# A nanobody against a TubC docking domain protein, mutation by mutation

The surface this nanobody covers is a set of strands rich in aromatic side chains, bordered by glutamates and a polar loop. It belongs to a TubC N-terminal docking domain-containing protein from Bacillaceae, and the binder meets it mainly through CDR2 and CDR3.

Target sequence: MICSILRQVEQYGSVLSKEGDRLKVENPGALPDLLKQQIRLHKPKLLEYFSLEEQARNSGWLVYPYGECFEKHVALYSYVFIFAEQNDTYTVWRGTWHDNSHPSKEKIIVEMVDLKTALQRAENYVKWFQK

Starting nanobody: QVQLQESGGGLVQAGGSLRLSCAASGRTLSSYTTGWFRQAPGKEREFVAAVVKYVPKTYNADSVKGRFTISRDNAKNTVSLQMNSLKPEDTAVYYCAATRSLRLTLENVEYWGQGTQVTVSS

Folding the sequences together gives this model.
Amino acid sequence: MICSILRQVEQYGSVLSKEGDRLKVENPGALPDLLKQQIRLHKPKLLEYFSLEEQARNSGWLVYPYGECFEKHVALYSYVFIFAEQNDTYTVWRGTWHDNSHPSKEKIIVEMVDLKTALQRAENYVKWFQK
Amino acid sequence: QVQLQESGGGLVQAGGSLRLSCAASGRTLSSYTTGWFRQAPGKEREFVAAVVKYVPKTYNADSVKGRFTISRDNAKNTVSLQMNSLKPEDTAVYYCAATRSLRLTLENVEYWGQGTQVTVSS
């Protein structure tokens, strides 16, 4: 749902962002009424998402469009990913591969949890991996 | 449910190039690790190349490294395989395949395309 709202806003040529405790919609006239209604309905979740997105960026995560993926390079050939699933849940993956080679290792760290939990579990894994 | 359709196969002389395309309907390919397998007559289907879900990381079989390049176009919902310096041993049916894992293997493919024939003449 969050990813879908963010994708639709961009498809209409607008930008949705957080400003303090409020959502900011640039060019709101470009958005259909149904999309505006979805934004209002899910305002608390959207605000939480943007707060978590900001925290992730500040902690060194690369955030992909629409919040579909968060990526952290944790060693020379190893990455941790947070992938959005359907129903506003996320799965944390660790992958290892060298250059253009077939992945030598993959691991699910946690599956189908909310974004806050996914970020916490991912950061705990990164700390463990890098110590 | 994802449906995959390959295109771009054909006959080419050794040393030539072809570009295969795999188009998806139903769901976006960006949420799947997507790539290519090939099968020559009388041989087992073998991995060729893949692009990792969401991210621009790719990997290839050793036999095609330096010659084949995989790419994904999220706007067109397609994955393409640029095949350069083709050899007669590249002759095969090429299949598009998708998985939810980071590794694309025969055992974890969720969706297969129908296949497209590539024939490289000497």
């Amino acid at each position: 749902m969050i990813c879908s709202i963010l994708r639709q806003v961009e498809q209409y040529g607008s930008v949705l962002s957080k400003e303090g405790d409020r959502l900011k919609v640039e060019n709101p006239g470009a958005l259909p009424d149904l999309l505006k209604q979805q934004i209002r309905l899910h305002k608390p979740k959207l605000l939480e998402y943007f707060s978590l997105e900001e925290q992730a960026r500040n902690s060194g995560w690369l955030v992909y469009p629409y919040g579909e993926c968060f990526e952290k390079h944790v060693a020379l050939y190893s990455y941790v990913f947070i992938f959005a699933e359907q129903n506003d849940t996320y799965t944390v993956w660790r992958g290892t591969w060298h250059d253009n080679s077939h992945p030598s290792k993959e691991k699910i760290i946690v599956e189908m949890v909310d974004l806050k939990t996914a970020l916490q579990r991912a950061e705990n894994y990164v700390k463990w991996f890098q110590k | 449910q994802v449906q995959l359709q390959e295109s771009g196969g054909g006959l080419v002389q050794a040393g030539g190039s072809l570009r295969l395309s795999c188009a998806a309907s139903g769901r976006t390919l960006s949420s799947y690790t997507t790539g290519w397998f090939r099968q020559a007559p009388g041989k087992e289907r073998e991995f060729v190349a893949a692009v990792v879900k969401y991210v621009p990381k790719t990997y290839n079989a050793d036999s095609v490294k330096g010659r084949f390049t995989i790419s994904r176009d999220n706007a067109k919902n397609t994955v393409s395989l640029q095949m350069n310096s083709l050899k007669p041993e590249d002759t095969a049916v090429y299949y598009c395949a998708a998985t939810r894992s980071l590794r694309l293997t025969l055992e974890n493919v969720e969706y297969w395309g129908q296949g497209t024939q590539v024939t490289v003449s000497s």

Numbering is sequential along each chain, with no antibody scheme applied. All structures here are computed, so every effect on binding is a prediction and none is a measurement. Each design is built from the best design so far and compared with it.

## Design 1: V52L

V52, in the binder's CDR2, rests against target W97, and leucine lengthens it by one carbon. With V52L, the binder may well hold the target less tightly, so valine stays.

L52 touches target W93 instead, and the whole binder shifts. Its Y54 finds new partners but leaves target F83, while its F47 and P56 lose target H102 and Y64. The larger side chain probably cannot fit without disturbing its neighbours.

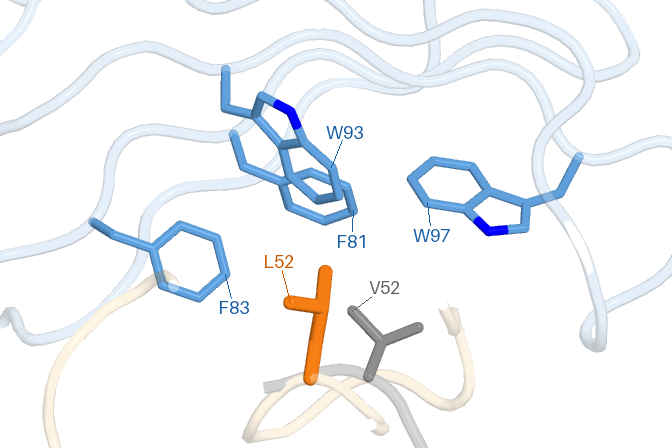
V52L near target F81, F83, W93 and W97, with the old side chain in gray, the new one in orange and target residues in blue. The close-ups each come from a single predicted structure, whose polar contacts are dashed; the description keeps to bonds found in a majority of the models.

## Design 2: T58K

Binder T58, also in CDR2, only grazes target D99 and N100. The predicted effect of T58K is strongly unfavorable, and it is dropped.

The model cannot place this binder with confidence, so there are no new contacts to explain the loss. A nearby aspartate is apparently not enough to make lysine welcome.

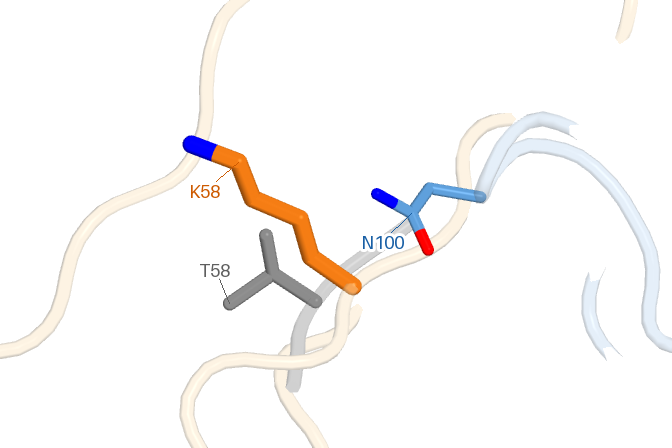
T58K beside target N100.

## Design 3: V55W

V55 in CDR2 nestles against target Y64 and F81. V55W amounts to a large predicted setback and is discarded.

No reliable binding arrangement emerges. Aromatic neighbours can make tryptophan look attractive, but a space suited to valine may simply be too small for its fused rings.

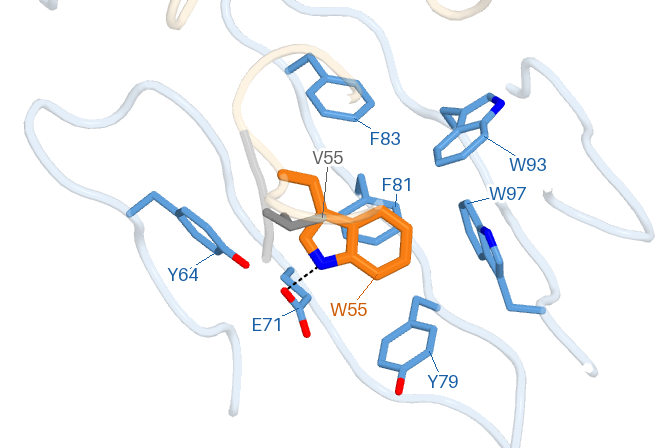
V55W among target Y64, E71, Y79, F81, F83, W93 and W97.

## Design 4: T58H and L102F

T58H changes the threonine at the edge of the target's loop. L102F changes a CDR3 leucine that packs against target F83, W93, W97 and E106 and makes a backbone hydrogen bond to E106. The pair is predicted to lower affinity, and neither mutation is kept.

H58 lies along target N100, S101 and H102, bonding to the H102 backbone. F102 keeps F83 and W93 and adds T91, but loses W97 and E106 as the binder moves. Giving up that anchor may outweigh the new contacts, though either mutation could be responsible.

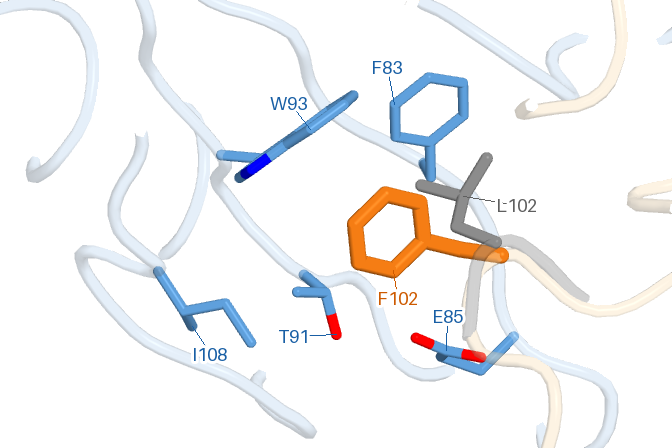
L102F near target F83, E85, T91, W93 and I108, with the old binder laid onto the new pose.

## Design 5: S30N and K57R

Binder S30, in CDR1, has no lasting contact with the target, while K57 in CDR2 lies against target Y79 and W97. Together, S30N and K57R are expected to strengthen the complex, and this becomes the best design so far.

N30 hydrogen-bonds to target E68. R57 keeps both aromatic contacts and adds a hydrogen bond to Y79. Arginine's flat, positive tip suits aromatic rings and is a good hydrogen-bond donor, which could explain the gain, but the two contributions cannot be separated.

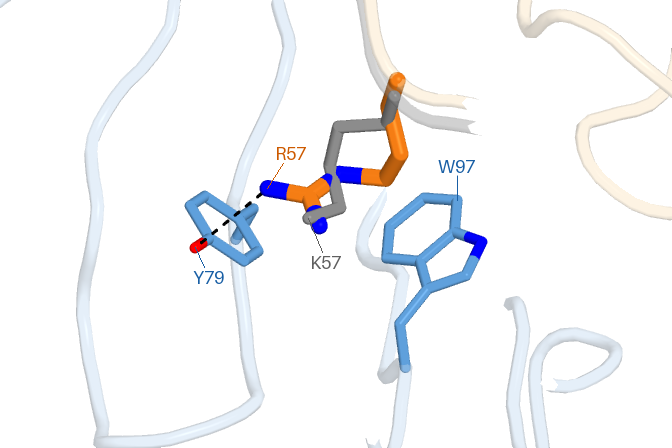
K57R beside target Y79 and W97.

## Design 6: Y54R

The binder's Y54, in CDR2, packs against target E68, C69 and F83. With Y54R, the binder is likely to hold on about as well as before, so tyrosine remains.

R54 keeps F83 and bonds to the backbone of target A84, and binder K53 picks up W93. However, the E68 and C69 packing disappears, as does the bond from binder N30 to E68. Gains and losses seem to cancel.

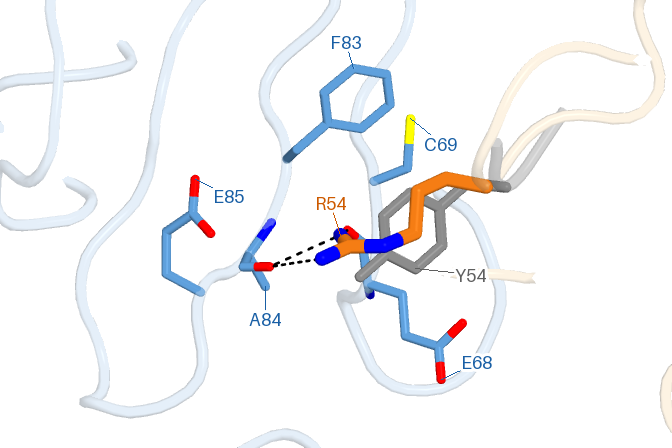
Y54R near target E68, C69, F83, A84 and E85.

## Design 7: N30H and R57Q

N30H replaces the asparagine bonded to target E68, and R57Q replaces the arginine lying on Y79 and W97. The computed effect on binding is very unfavorable, and both are left behind.

The binder no longer docks convincingly. Glutamine can hydrogen-bond but lacks the reach and positive charge of lysine or arginine, which may matter beside these rings. N30H could also contribute.

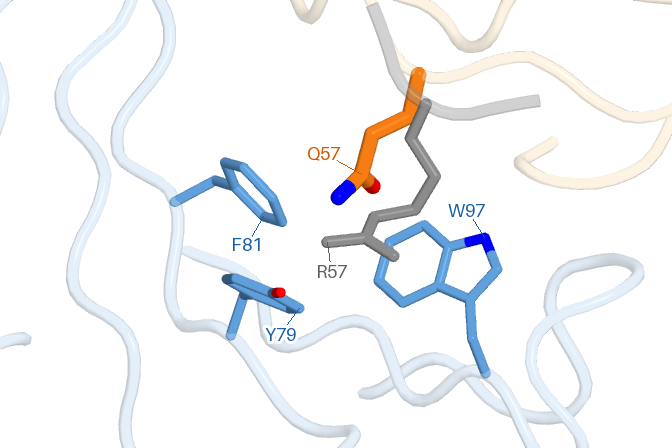
R57Q near target Y79, F81 and W97.

## Design 8: R27K and R57D

R27 in the binder's CDR1 just brushes target Q86, while R57 holds Y79 and W97. R27K with R57D comes out as a major predicted setback and is not carried forward.

There is no trustworthy pose to inspect. R57D is the likelier cause, since a short, negative side chain is a poor partner for electron-rich ring faces and R27K is a conservative, peripheral change. Still, neither is tested alone.

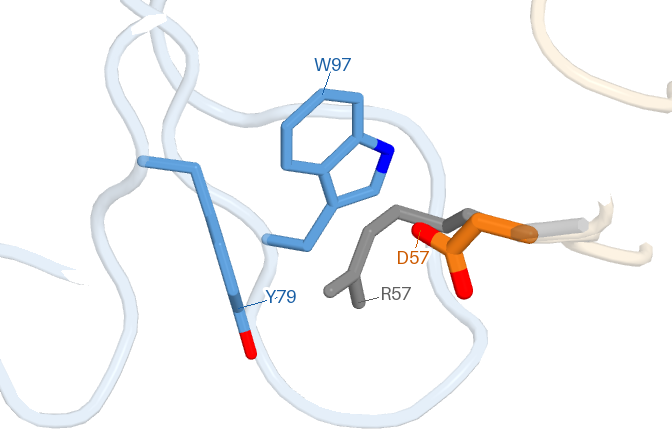
R57D near target Y79 and W97, with the variant laid onto the earlier design's pose.

## Design 9: E110L

Binder E110, in CDR3, makes no consistent contact with the target. E110L is predicted to enhance affinity and joins the best design so far.

L110 does not settle on the target either, although binder S101 regains the contact with target W93 that it has in the starting design. The contacts do not really explain the gain. Leucine might steady CDR3, or removing a negative charge might help near a glutamate-bordered surface.

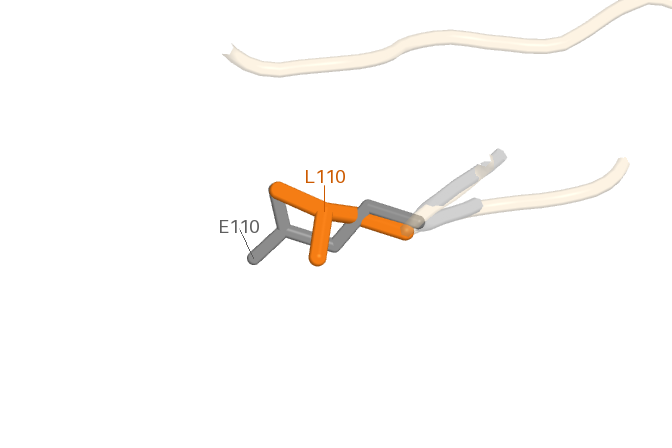
E110L, with no target residue close enough to be drawn.

## Design 10: Y32F

Y32 in CDR1 also has no steady partner on the target. Y32F is expected to leave the complex essentially unchanged, so it is not adopted.

F32 stays clear of the target too, which suggests that the deleted hydroxyl does little for the interface.

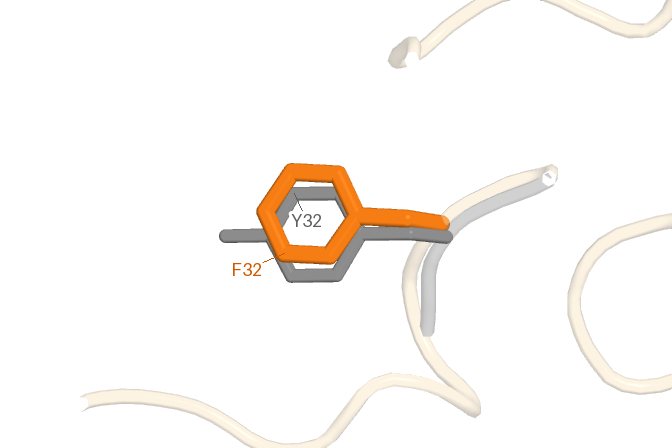
Y32F, with no target residue near enough to be shown.

## Design 11: R103K

R103 in CDR3 packs along target H102, P103 and E106. It hydrogen-bonds to the P103 backbone and uses its own backbone to bond to E106. With R103K, the binder may well bind much as before, and arginine stays.

K103 loses the P103 bond and the E106 packing, but still rests on H102 and P103 and keeps the backbone bond. Those shared features probably matter more than the side chain's tip.

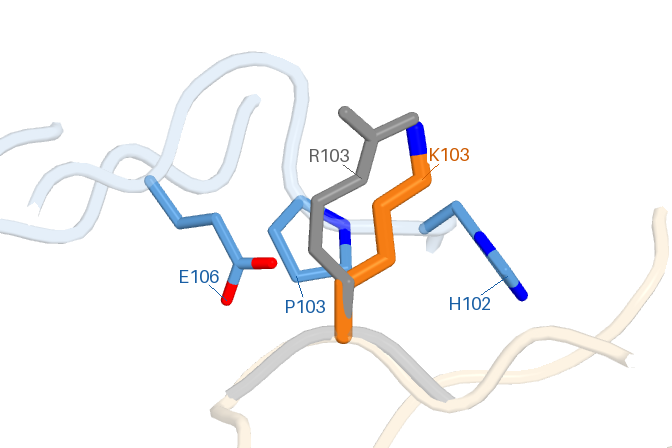
R103K alongside target H102, P103 and E106.

## Design 12: K53R

K53 in the binder's CDR2 leans on target F83. The predicted effect of K53R is favorable, making this the best design so far.

R53 keeps F83 and forms a salt bridge with target E85, even as binder V52 and Y59 lose touch with W97. Arginine seems able to cover the ring and reach the acid beyond it at the same time.

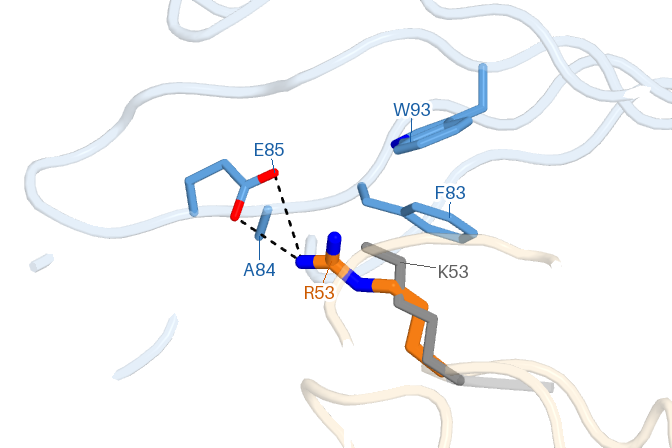
K53R near target F83, A84, E85 and W93.

## Design 13: Y54F

Binder Y54 still packs against target E68, C69 and F83, and now also bonds to the A84 backbone. Y54F is a neutral change in the predictions and is set aside.

F54 keeps all that packing, while the A84 bond goes, along with a backbone bond from binder L104 to target H102. The ring therefore appears to matter more than its hydroxyl.

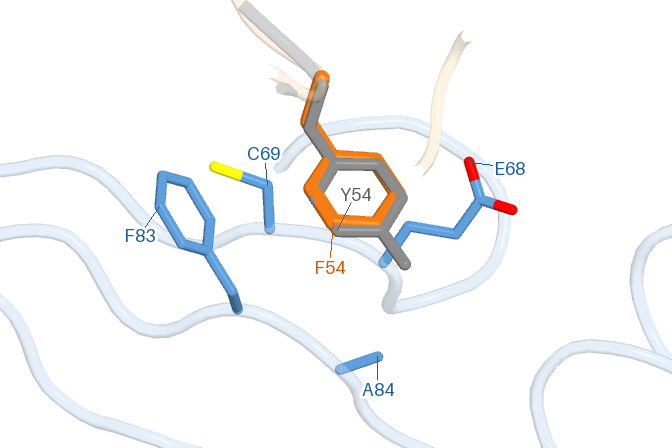
Y54F beside target E68, C69, F83 and A84.

## Design 14: R53L

Binder R53 combines packing on target F83 with the salt bridge to E85. R53L is predicted to reduce affinity, so arginine is retained.

L53 still touches F83 but cannot pair with E85. The binder's V52 regains target W97 and its R57 forms a salt bridge with target E71, apparently without compensating. Together with K53R, this points to the E85 pairing as what makes arginine useful here.

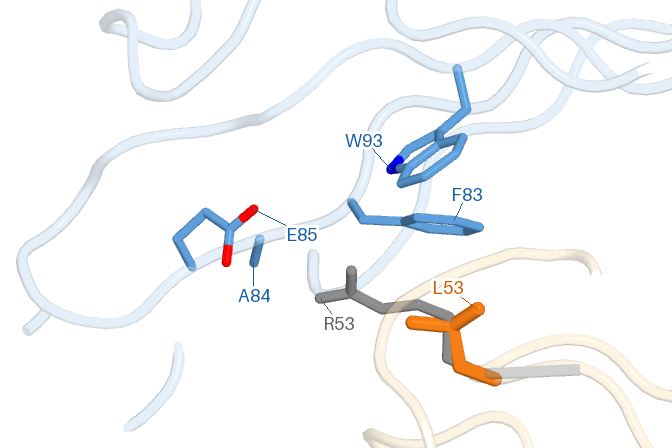
R53L near target F83, A84, E85 and W93.

## Design 15: Y54R

Y54R is revisited in a binder that now carries L110 and R53, where Y54 packs on target E68, C69 and F83 and bonds to A84. This time it is expected to weaken the complex, and tyrosine stays.

R54 keeps all these partners and adds a salt bridge to E68, while binder V52 regains target W97, so the contacts do not explain the loss. Perhaps arginine is less comfortable next to R53 than next to K53. A mutation that is neutral in one background need not be neutral in another.

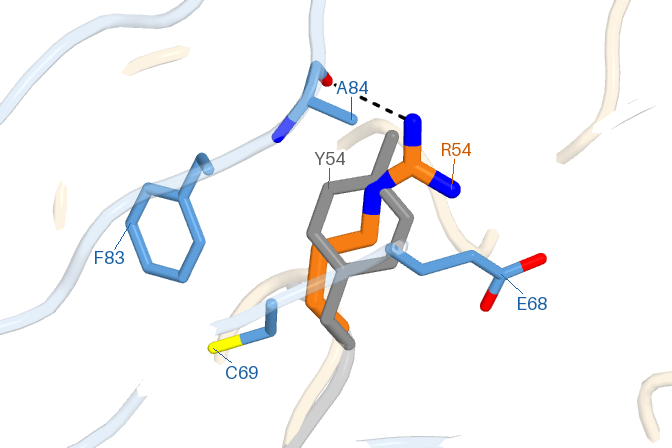
Y54R beside target E68, C69, F83 and A84.

## The best design overall

Design 12 comes out on top, carrying S30N, K53R, K57R and E110L. Its predicted binding is far better than that of the starting nanobody, and its interface is modelled with confidence.

Final sequence: QVQLQESGGGLVQAGGSLRLSCAASGRTLNSYTTGWFRQAPGKEREFVAAVVRYVPRTYNADSVKGRFTISRDNAKNTVSLQMNSLKPEDTAVYYCAATRSLRLTLENVLYWGQGTQVTVSS

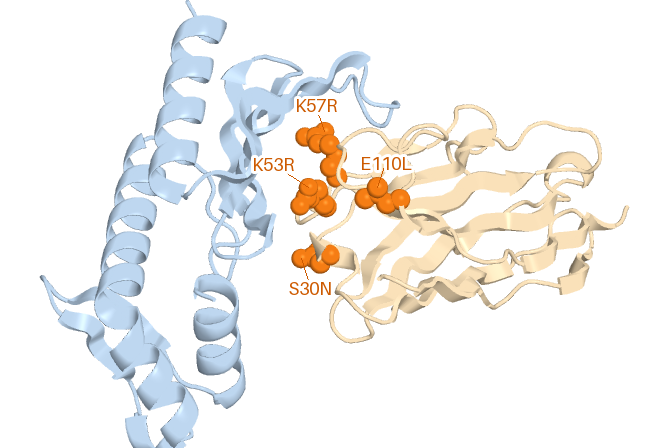
The whole final complex, with the target in pale blue, the binder in pale orange and side chains that differ from the start as orange spheres.

## What this target wants from a binder

The predictions favor a CDR2 that fits the aromatic surface closely. That means compact valines at binder positions 52 and 55, and an aromatic ring at 54, either tyrosine or phenylalanine, against target E68, C69 and F83. Arginine is preferred at 53, spanning target F83 and E85. Position 57 appears to want a long, positive side chain on target Y79 and W97, though its mutations are only tested in pairs.

In CDR3, L102 sits among target F81, F83, W93 and W97, and backbone bonds from binder residues 102 to 104 hold target E106 and H102. Position 103 accepts arginine or lysine. Binder F47, Y59 and N60 secure the target's loop from N100 to P103. Away from the interface, leucine is favored over glutamate at 110. The value of N30 is uncertain, as its bond to E68 is absent from the final model.

The predictions argue against larger side chains at 52 and 55, lysine at 58, leucine at 53, and arginine at 54 when 53 is also arginine. More tentatively, they disfavor glutamine or aspartate at 57 and the combination of H58 with F102.